Target, a DUF4279 domain-containing protein from Flavobacteriales: MDYNTNIKITFSIFGCSFDPNDFTLLLGIVPTNIWVEGELIPNNKKNKKREESAWEYSVHSSTVYFEEVSDKLVAVFKEKMSLVDNYINEINHLTIKFDIVLEIIEEQGIVLYFNKSFLNMVNELNAEIEVDTYILKSE

Starting nanobody: QLQLVESGGGLVQAGGSLRLSCTASGSSIGMGWFRQGPGKEREFVAYILMNNGYTYYADSVKGRFTISRDNAKNTLYLQMNSLKSEDTAVYYCAANDEDSPYWNVWGKGTRVTVSS

The predicted pose of the binder on its target:
């Protein structure tokens, strides 16, 4: 059952007054999700609009080992860190966040082992971490 | 190994239309079109995210070009309308492969020539 527990980490850059497609072009990285301030929210019957722009890249895996997922995320940005940092510092007021979603099979546990490479990335980007935990029932 | 094969290039008069196709041998998160004109660096044209259909266009083609996809056929399209001589280029399909987030898979290109 260990392989049914899921860990997802999303690197997000969000805020107002920036074009997130600049990140796609600057980094040469295909985002896993992206939206622009002022666009209609998909499948919203009240025609609500996005209040901020966002650029997101997510990795996930069926594992109980957090570092297996965090190492994949760090590897994506390893050689791009100075480009990201320079862009963020020029725009100012952007929020950088790592969203960690844990979907844990009942009676299993996860150790959130934040290794040095992940912590260095979080610190260099002056980012925030959010963890959401969900317990899933077997069957 | 993800492979991309473009087709649909050719000679067309200014103001005309042309549709490019790119068939992928596998799945990707996003696919796009880039182009390289004579003596110029390769430049972005358009991309689409495969899971939700989000599209983005370079300013130079916005309103004239439409990117679309057929997920059942793993095929990307570029409908090019109101063509101008400055659209003359080799057009490349690009994508990420399964384990890479980068635009790291490229087709060999298809040539579009727009005559006055």
């Amino acid at each position: 059952m260990d392989y049914n527990t899921n860990i997802k980490i999303t690197f997000s850059i969000f805020g107002c007054s920036f074009d997130p497609n600049d990140f796609t072009l600057l980094l040469g990285i295909v985002p896993t999700n992206i939206w622009v301030e002022g666009e209609l929210i998909p499948n919203n019957k009240k025609n609500k609009k996005r209040e901020e722009s966002a650029w997101e890249y997510s990795v996930h895996s069926s594992t109980v080992y957090f570092e297996e997922v965090s190492d994949k995320l760090v590897a994506v940005f390893k050689e791009k860190m100075s480009l990201v940092d320079n862009y963020i510092n020029e725009i100012n007021h952007l929020t950088i966040k790592f969203d960690i979603v844990l979907e844990i099979i009942e009676e299993q546990g996860i150790v959130l082992y934040f290794n040095k490479s992940f912590l260095n990335m979080v610190n260099e980007l002056n980012a925030e971490i959010e963890v959401d935990t969900y317990i899933l029932k077997s069957e | 190994q993800l492979q991309l094969v473009e087709s649909g290039g050719g000679l067309v008069q200014a103001g005309g239309s042309l549709r490019l196709s790119c068939t992928a041998s596998g799945s990707s998160i996003g696919m796009g079109w880039f182009r390289q004109g004579p003596g110029k660096e390769r430049e972005f044209v358009a991309y689409i995210l495969m899971n939700n259909g989000y599209t983005y266009y370079a300013d130079s083609v916005k309103g004239r070009f439409t990117i679309s996809r057929d997920n059942a056929k793993n095929t990307l399209y570029l409908q090019m309308n109101s063509l101008k001589s400055e659209d003359t280029a080799v057009y490349y399909c690009a994508a990420n492969d399964e384990d890479s987030p980068y635009w790291n898979v490229w087709g060999k290109g298809t040539r579009v020539t727009v005559s006055s």

The site ran from the target's helix at Asn21, Thr24 and Leu25, through the Gly28 to Pro31 loop, into the strand beginning at Thr32, with Tyr57, Val76 and Lys80 alongside. Numbering is sequential along each chain and follows no antibody scheme. All structures and binding outcomes were model predictions, so experiments might differ.

Step 1 made Tyr47Gln/Tyr102Ser in the starting design, the first parent. Binder Tyr47 had hydrogen-bonded to target Asn21 and Thr24, while Tyr102 touched target Ile29 and Lys80 and bonded to the Val76 backbone. Under these swaps, predicted affinity fell sharply. No reliable pose emerged, so the cause stayed unclear.

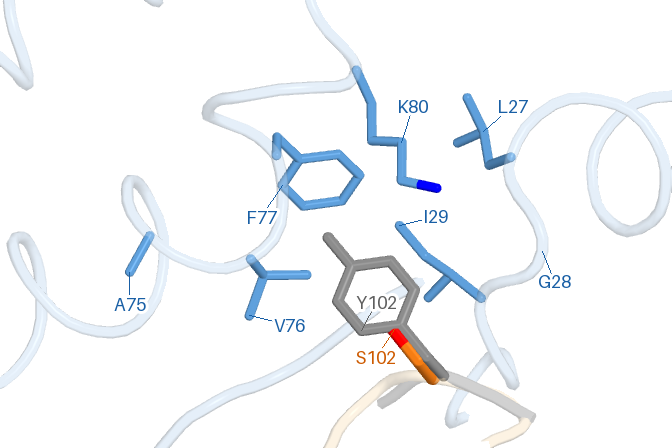
Tyr102Ser near target Ile29, Val76 and Lys80, with the old side chain gray, the new one orange and target residues blue. Each close-up shows one of several predicted models, with close polar atoms joined by dashes; the text follows the consensus of the predictions, so the two can differ.

Step 2 tried Tyr54His/Glu98Pro. In CDR2, Tyr54 had bonded to target Asn21 and rested against Ile34; Glu98 in CDR3 had no lasting contact. The variant was expected to bind better than the parent, and replaced it. His54 kept both partners, and binder Asn51 gained a hydrogen bond to the target's Thr32 backbone. The smaller ring may have let CDR2 settle, or Pro98 may have stiffened CDR3 without steadily touching the target.

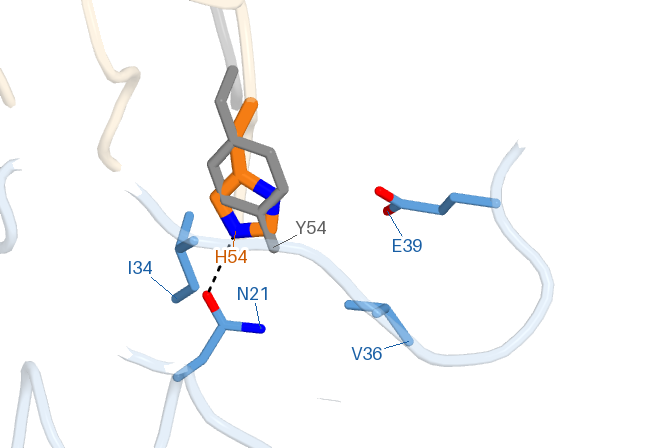
Tyr54His near target Asn21, Ile34 and Glu39.

Step 3 introduced Leu49Phe/Tyr56Phe. Binder Leu49 had lain against target Pro31 and Ile34, and Tyr56 against target Asn21. Modeling suggested that the binder lost much of its affinity. It could not be placed with confidence, leaving crowding by Phe49 and the missing Tyr56 hydroxyl as guesses.

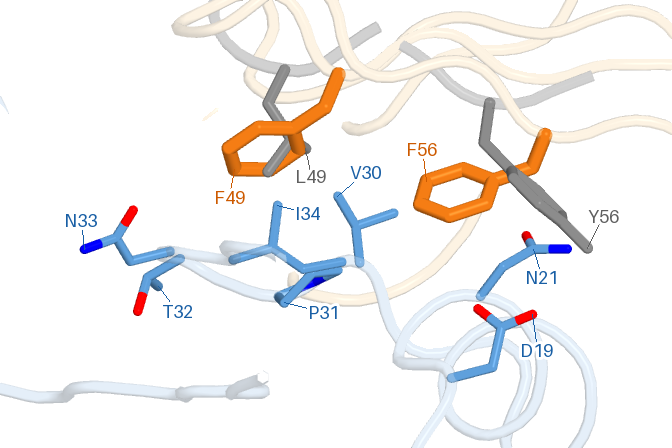
Leu49Phe/Tyr56Phe near target Asn21, Pro31 and Ile34.

Step 4 was His54Tyr/Tyr102Phe. His54 had contacted target Asn21 and Ile34, and Tyr102 target Ile29 and the Val76 backbone. The pair neither helped nor hurt computed binding appreciably, and the parent stayed. Tyr54 added contact with target Val36, and Phe102 lay against target Ile29, Val76 and Lys80, but binder positions 51 and 102 lost their hydrogen bonds to the target backbone. Extra packing perhaps offset those losses.

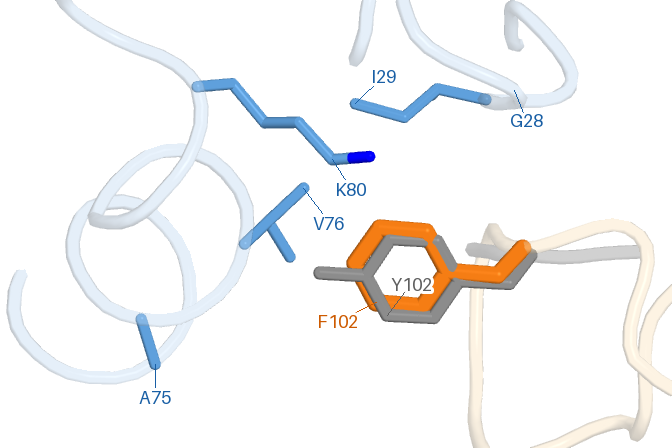
Tyr102Phe near target Ile29, Val76 and Lys80.

Step 5 made Leu49Gly/His54Gly. Both old side chains had touched target Ile34, with Leu49 also on target Pro31 and His54 bonded to target Asn21. Under the two glycines, predicted affinity dropped steeply. No dependable pose was found; the swaps plausibly uncovered the hydrophobic patch and loosened CDR2.

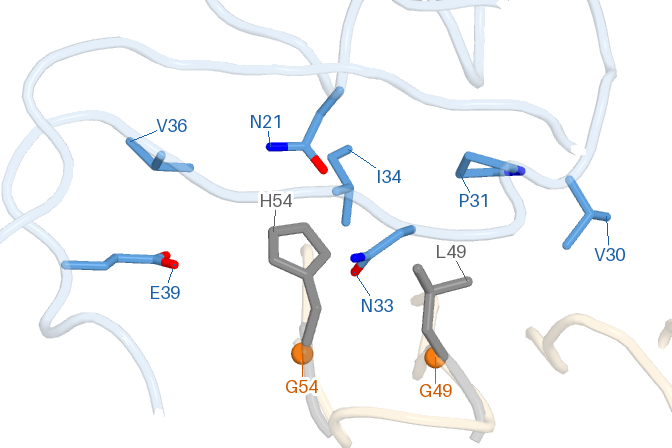
Leu49Gly/His54Gly laid onto the parent's pose, near target Asn21, Pro31 and Ile34.

Step 6 tried Ile29Asn/Tyr102Thr. The binder's Ile29, in CDR1, had touched target Val30 and Thr32, while Tyr102 met the target's Ile29 and Val76 backbone. Given these swaps, the variant was expected to surpass the parent in binding, and both were carried forward. Asn29 kept the same neighbors, Thr102 only grazed the target, and binder Asn51 gained a hydrogen bond to target Asn33. An aromatic ring at 102 thus seemed dispensable, and an amide at 29 may have suited the polar edge of the target loop.

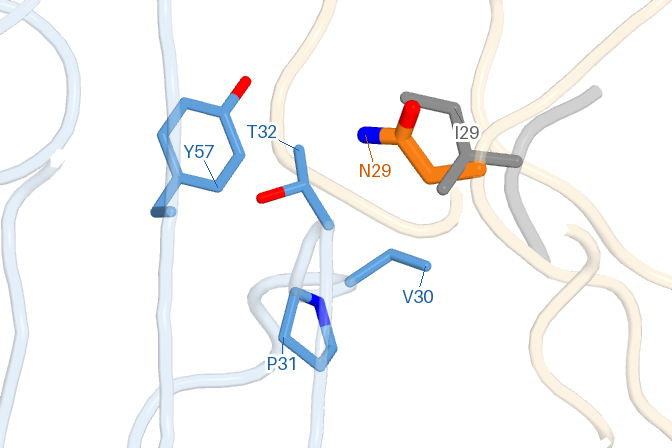
Ile29Asn near target Val30, Pro31 and Thr32.

Step 7 introduced Leu49Ile/Met50Phe. Leu49 had touched target Pro31, Asn33 and Ile34; Met50 had no stable partner. Modeling suggested that the binder gained affinity, and this became the parent. Ile49 stayed on target Pro31 and Ile34, His54 gained a hydrogen bond to target Glu39, and binder Asn29 and Pro101 added contacts along the target loop, although Asn51 lost its bond to target Thr32. Phe50 made no steady contact either, so either swap may have acted by reshaping CDR2.

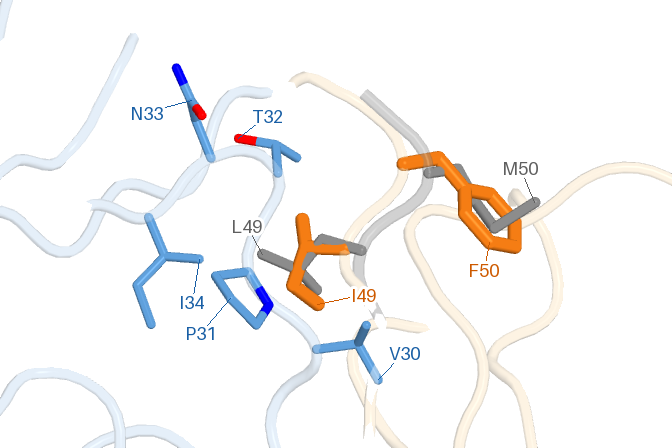
Leu49Ile/Met50Phe near target Pro31, Asn33 and Ile34.

Step 8 was Tyr47Asn/Tyr56Met. Both tyrosines had touched target Asn21, and Tyr47 had hydrogen-bonded to it and to target Thr24. When evaluated, the pair badly hurt predicted binding. Met56 reached target Leu25, but Asn47 merely brushed target Thr24, probably being too short to bridge to the helix. Binder Asn29 also lost hold of target Val30 and Pro31.

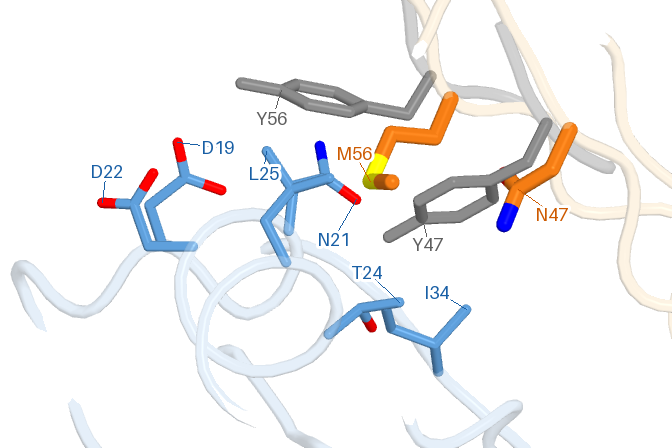
Tyr47Asn/Tyr56Met near target Asn21, Thr24 and Leu25.

Step 9 made Asn52His/Tyr56Leu. Asn52 had hydrogen-bonded to target Asn33 and the Ile34 backbone, and Tyr56 had leaned on target Asn21. Under these swaps, computed affinity went far down. Leu56 touched target Asn21 and Leu25, while His52 traded both bonds for contact with target Pro42. The ring likely could not match the small amide's geometry against the strand.

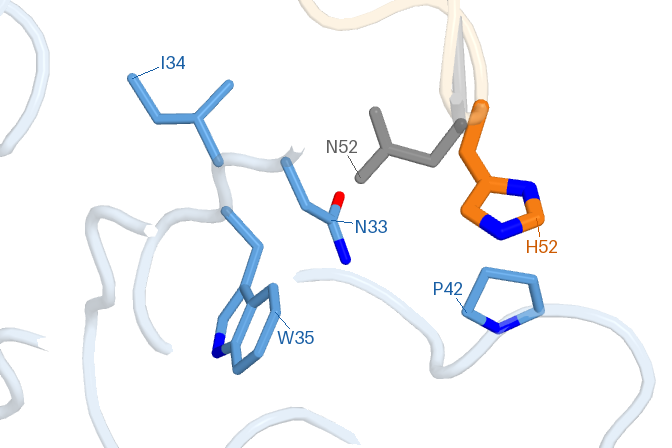
Asn52His near target Asn33, Ile34 and Pro42.

Step 10 tried Ile49Phe/Asn52Tyr. Ile49 had covered target Pro31 and Ile34, beside Asn52's bonds to the strand. The variant was expected to fall well short of the parent in binding. Phe49 spread from target Pro31 to Ile34, but Tyr52 met only target Pro42, and binder Asn29 came off target Val30 and Pro31. Broader packing apparently did not make up for the lost hydrogen bonds.

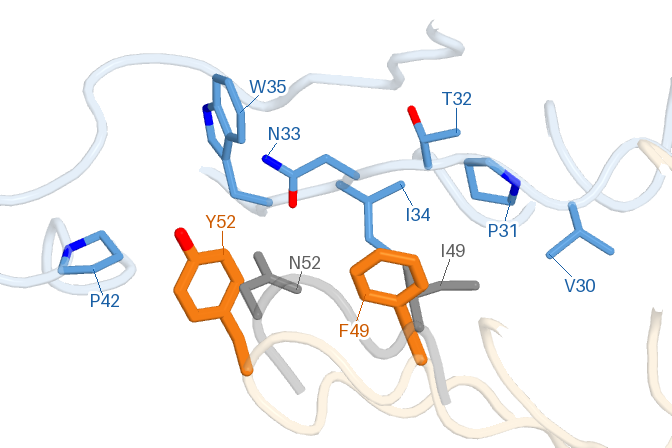
Ile49Phe/Asn52Tyr near target Pro31, Asn33, Ile34 and Pro42.

Step 11 introduced Ile49Tyr/Asn51His. Ile49 had sat on target Pro31 and Ile34, and Asn51 had bonded to target Asn33. Modeling suggested a large loss of affinity. Both new residues kept those contacts, and Tyr49 even bonded to target Thr24, but binder Asn29 lost contacts from target Val30 to Thr32. Added bulk in CDR2 may have pried CDR1 away.

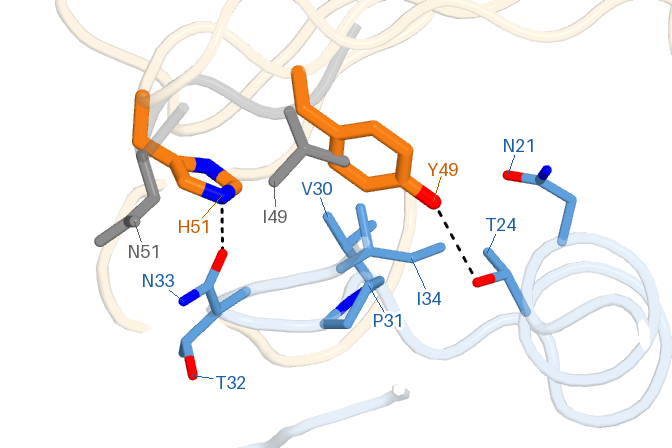
Ile49Tyr/Asn51His near target Thr24, Pro31 and Asn33.

Step 12 was Tyr47Asn/Asn96Leu. Tyr47 had bridged target Asn21 and Thr24, and Asn96 in CDR3 had touched target Val30. The pair severely hurt modeled binding. No trustworthy pose remained; the swap shared with step 8 cast suspicion on Asn47 without clearing Leu96.

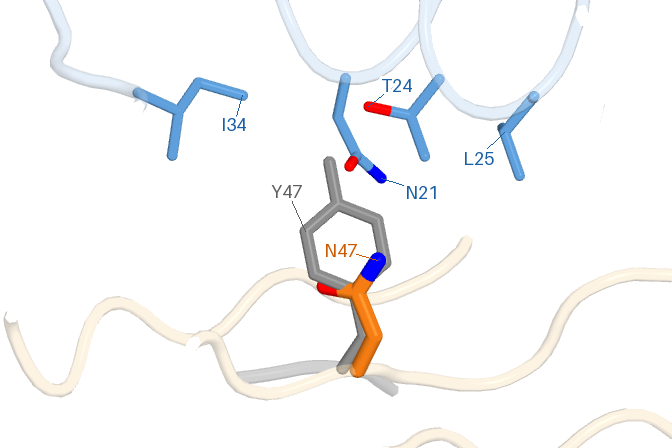
Tyr47Asn near target Asn21 and Thr24.

Step 13 made Tyr47Leu/Pro101Val. Tyr47 had held the target helix, while Pro101 nestled against target Ile29, Tyr57 and Val76 and shared a backbone hydrogen bond with Val30. Under this pair, predicted affinity fell heavily. Leu47 scarcely reached the helix, and Val101 kept only target Val76. Leucine's side chain cannot hydrogen-bond, and proline's ring may have been holding the CDR3 backbone in register.

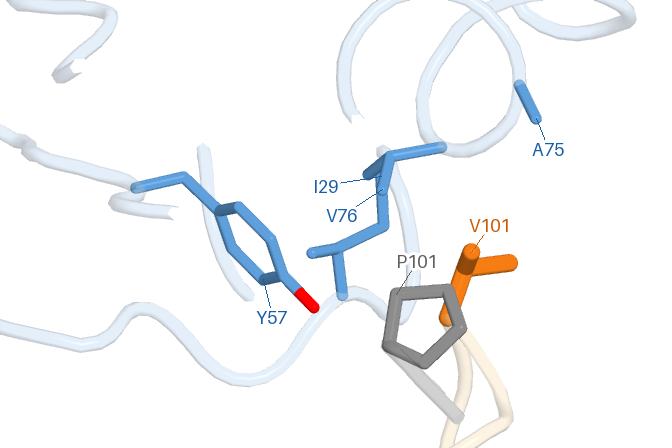
Pro101Val near target Ile29, Tyr57 and Val76.

Step 14 tried Gly30Ala/Tyr47Phe. Binder Gly30 had just skimmed target Val30, and Tyr47 had bonded to target Asn21 and Thr24. The variant was expected to bind far more weakly than the parent. Phe47 still touched target Thr24 but made neither bond, and binder Asn29 slipped off target Val30 and Pro31. This suggested a role for the tyrosine hydroxyl, though the new methyl beside Asn29 could also have contributed.

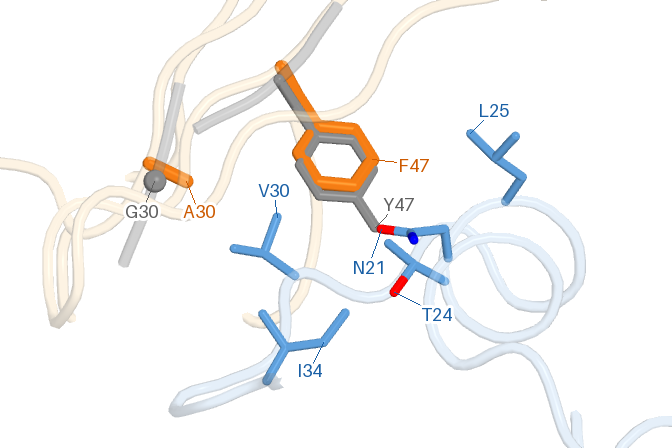
Gly30Ala/Tyr47Phe near target Asn21, Thr24 and Val30.

Step 15 introduced Tyr47Leu/Trp103His. Tyr47 had gripped target Asn21 and Thr24, and Trp103 had lain over target Gly28 and Val30. Modeling suggested that the binder lost a great deal of affinity. The pose shifted, taking Leu47 to target Pro31 and His103 to target Tyr57, Ala75 and Val76. The two large aromatics had probably helped set the binder's orientation.

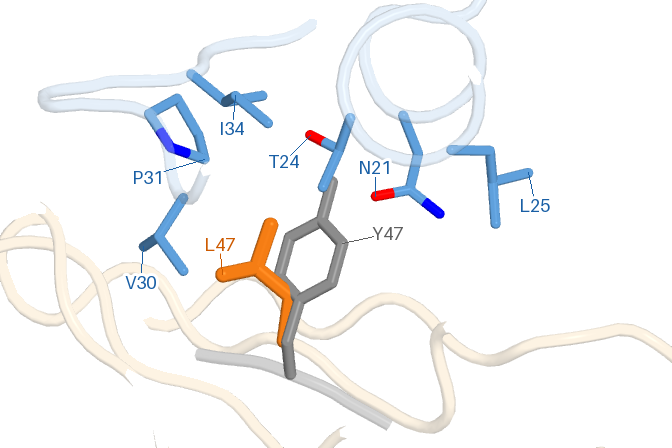
Tyr47Leu near target Asn21, Thr24 and Pro31.

Step 16 was Ile49Leu/His54Tyr, restoring two starting residues. Ile49 had touched target Pro31 and Ile34, and His54 had bonded to target Asn21 and Glu39. The pair greatly hurt predicted binding. Both residues packed more widely, but Tyr54 lacked the bond to target Glu39, and binder Tyr47 and Asn51 lost packing on target Asn21 and Asn33, respectively. Tyr54 had been tolerated in step 4, before the Glu39 bond appeared, so its cost may have depended on the surrounding loop.

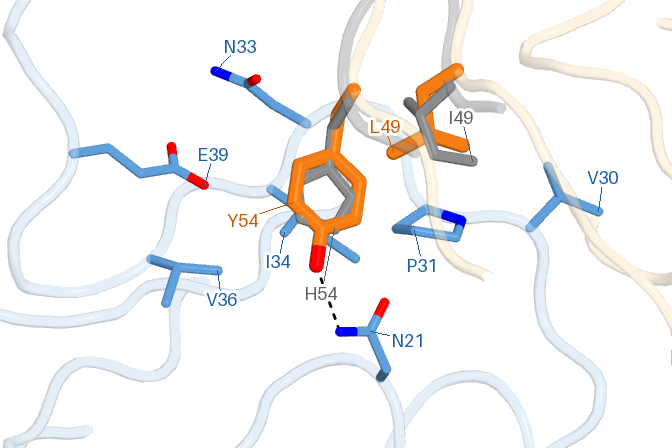
Ile49Leu/His54Tyr near target Asn21, Pro31, Ile34 and Glu39.

The best design came from step 7. It carried Ile29Asn/Leu49Ile/Met50Phe/Tyr54His/Glu98Pro/Tyr102Thr and was predicted to bind far better than the start, with a confidently modeled interface.

Final nanobody: QLQLVESGGGLVQAGGSLRLSCTASGSSNGMGWFRQGPGKEREFVAYIIFNNGHTYYADSVKGRFTISRDNAKNTLYLQMNSLKSEDTAVYYCAANDPDSPTWNVWGKGTRVTVSS

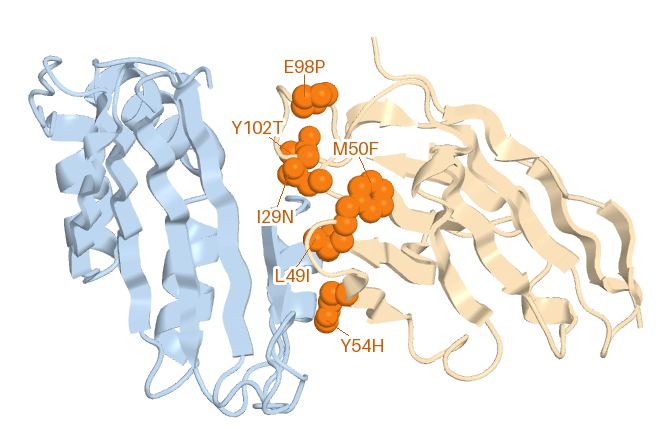
The whole final complex, with the target pale blue, the binder pale orange and side chains that differ from the start as orange spheres.

Because swaps came in pairs, each positional preference remained an inference. The predictions favored a binder with well-placed hydrogen bonds: Tyr47 reaching target Asn21 and Thr24, His54 linking target Asn21 and Glu39, and small amides at 29, 51 and 52 meeting the target's Val30 backbone, Asn33 and Ile34 backbone. For packing, they favored a compact aliphatic Ile49 on target Pro31 and Ile34, with rigid Pro101 and broad Trp103 against the target loop. Binder Phe44, Tyr56 and Asn96 stayed on target Leu25, Asn21 and Val30, respectively, while position 102 needed no ring. The predictions disfavored every variant that replaced Tyr47 or Tyr56, put an aromatic or glycine at 49, or enlarged 51 or 52, even where new contacts formed.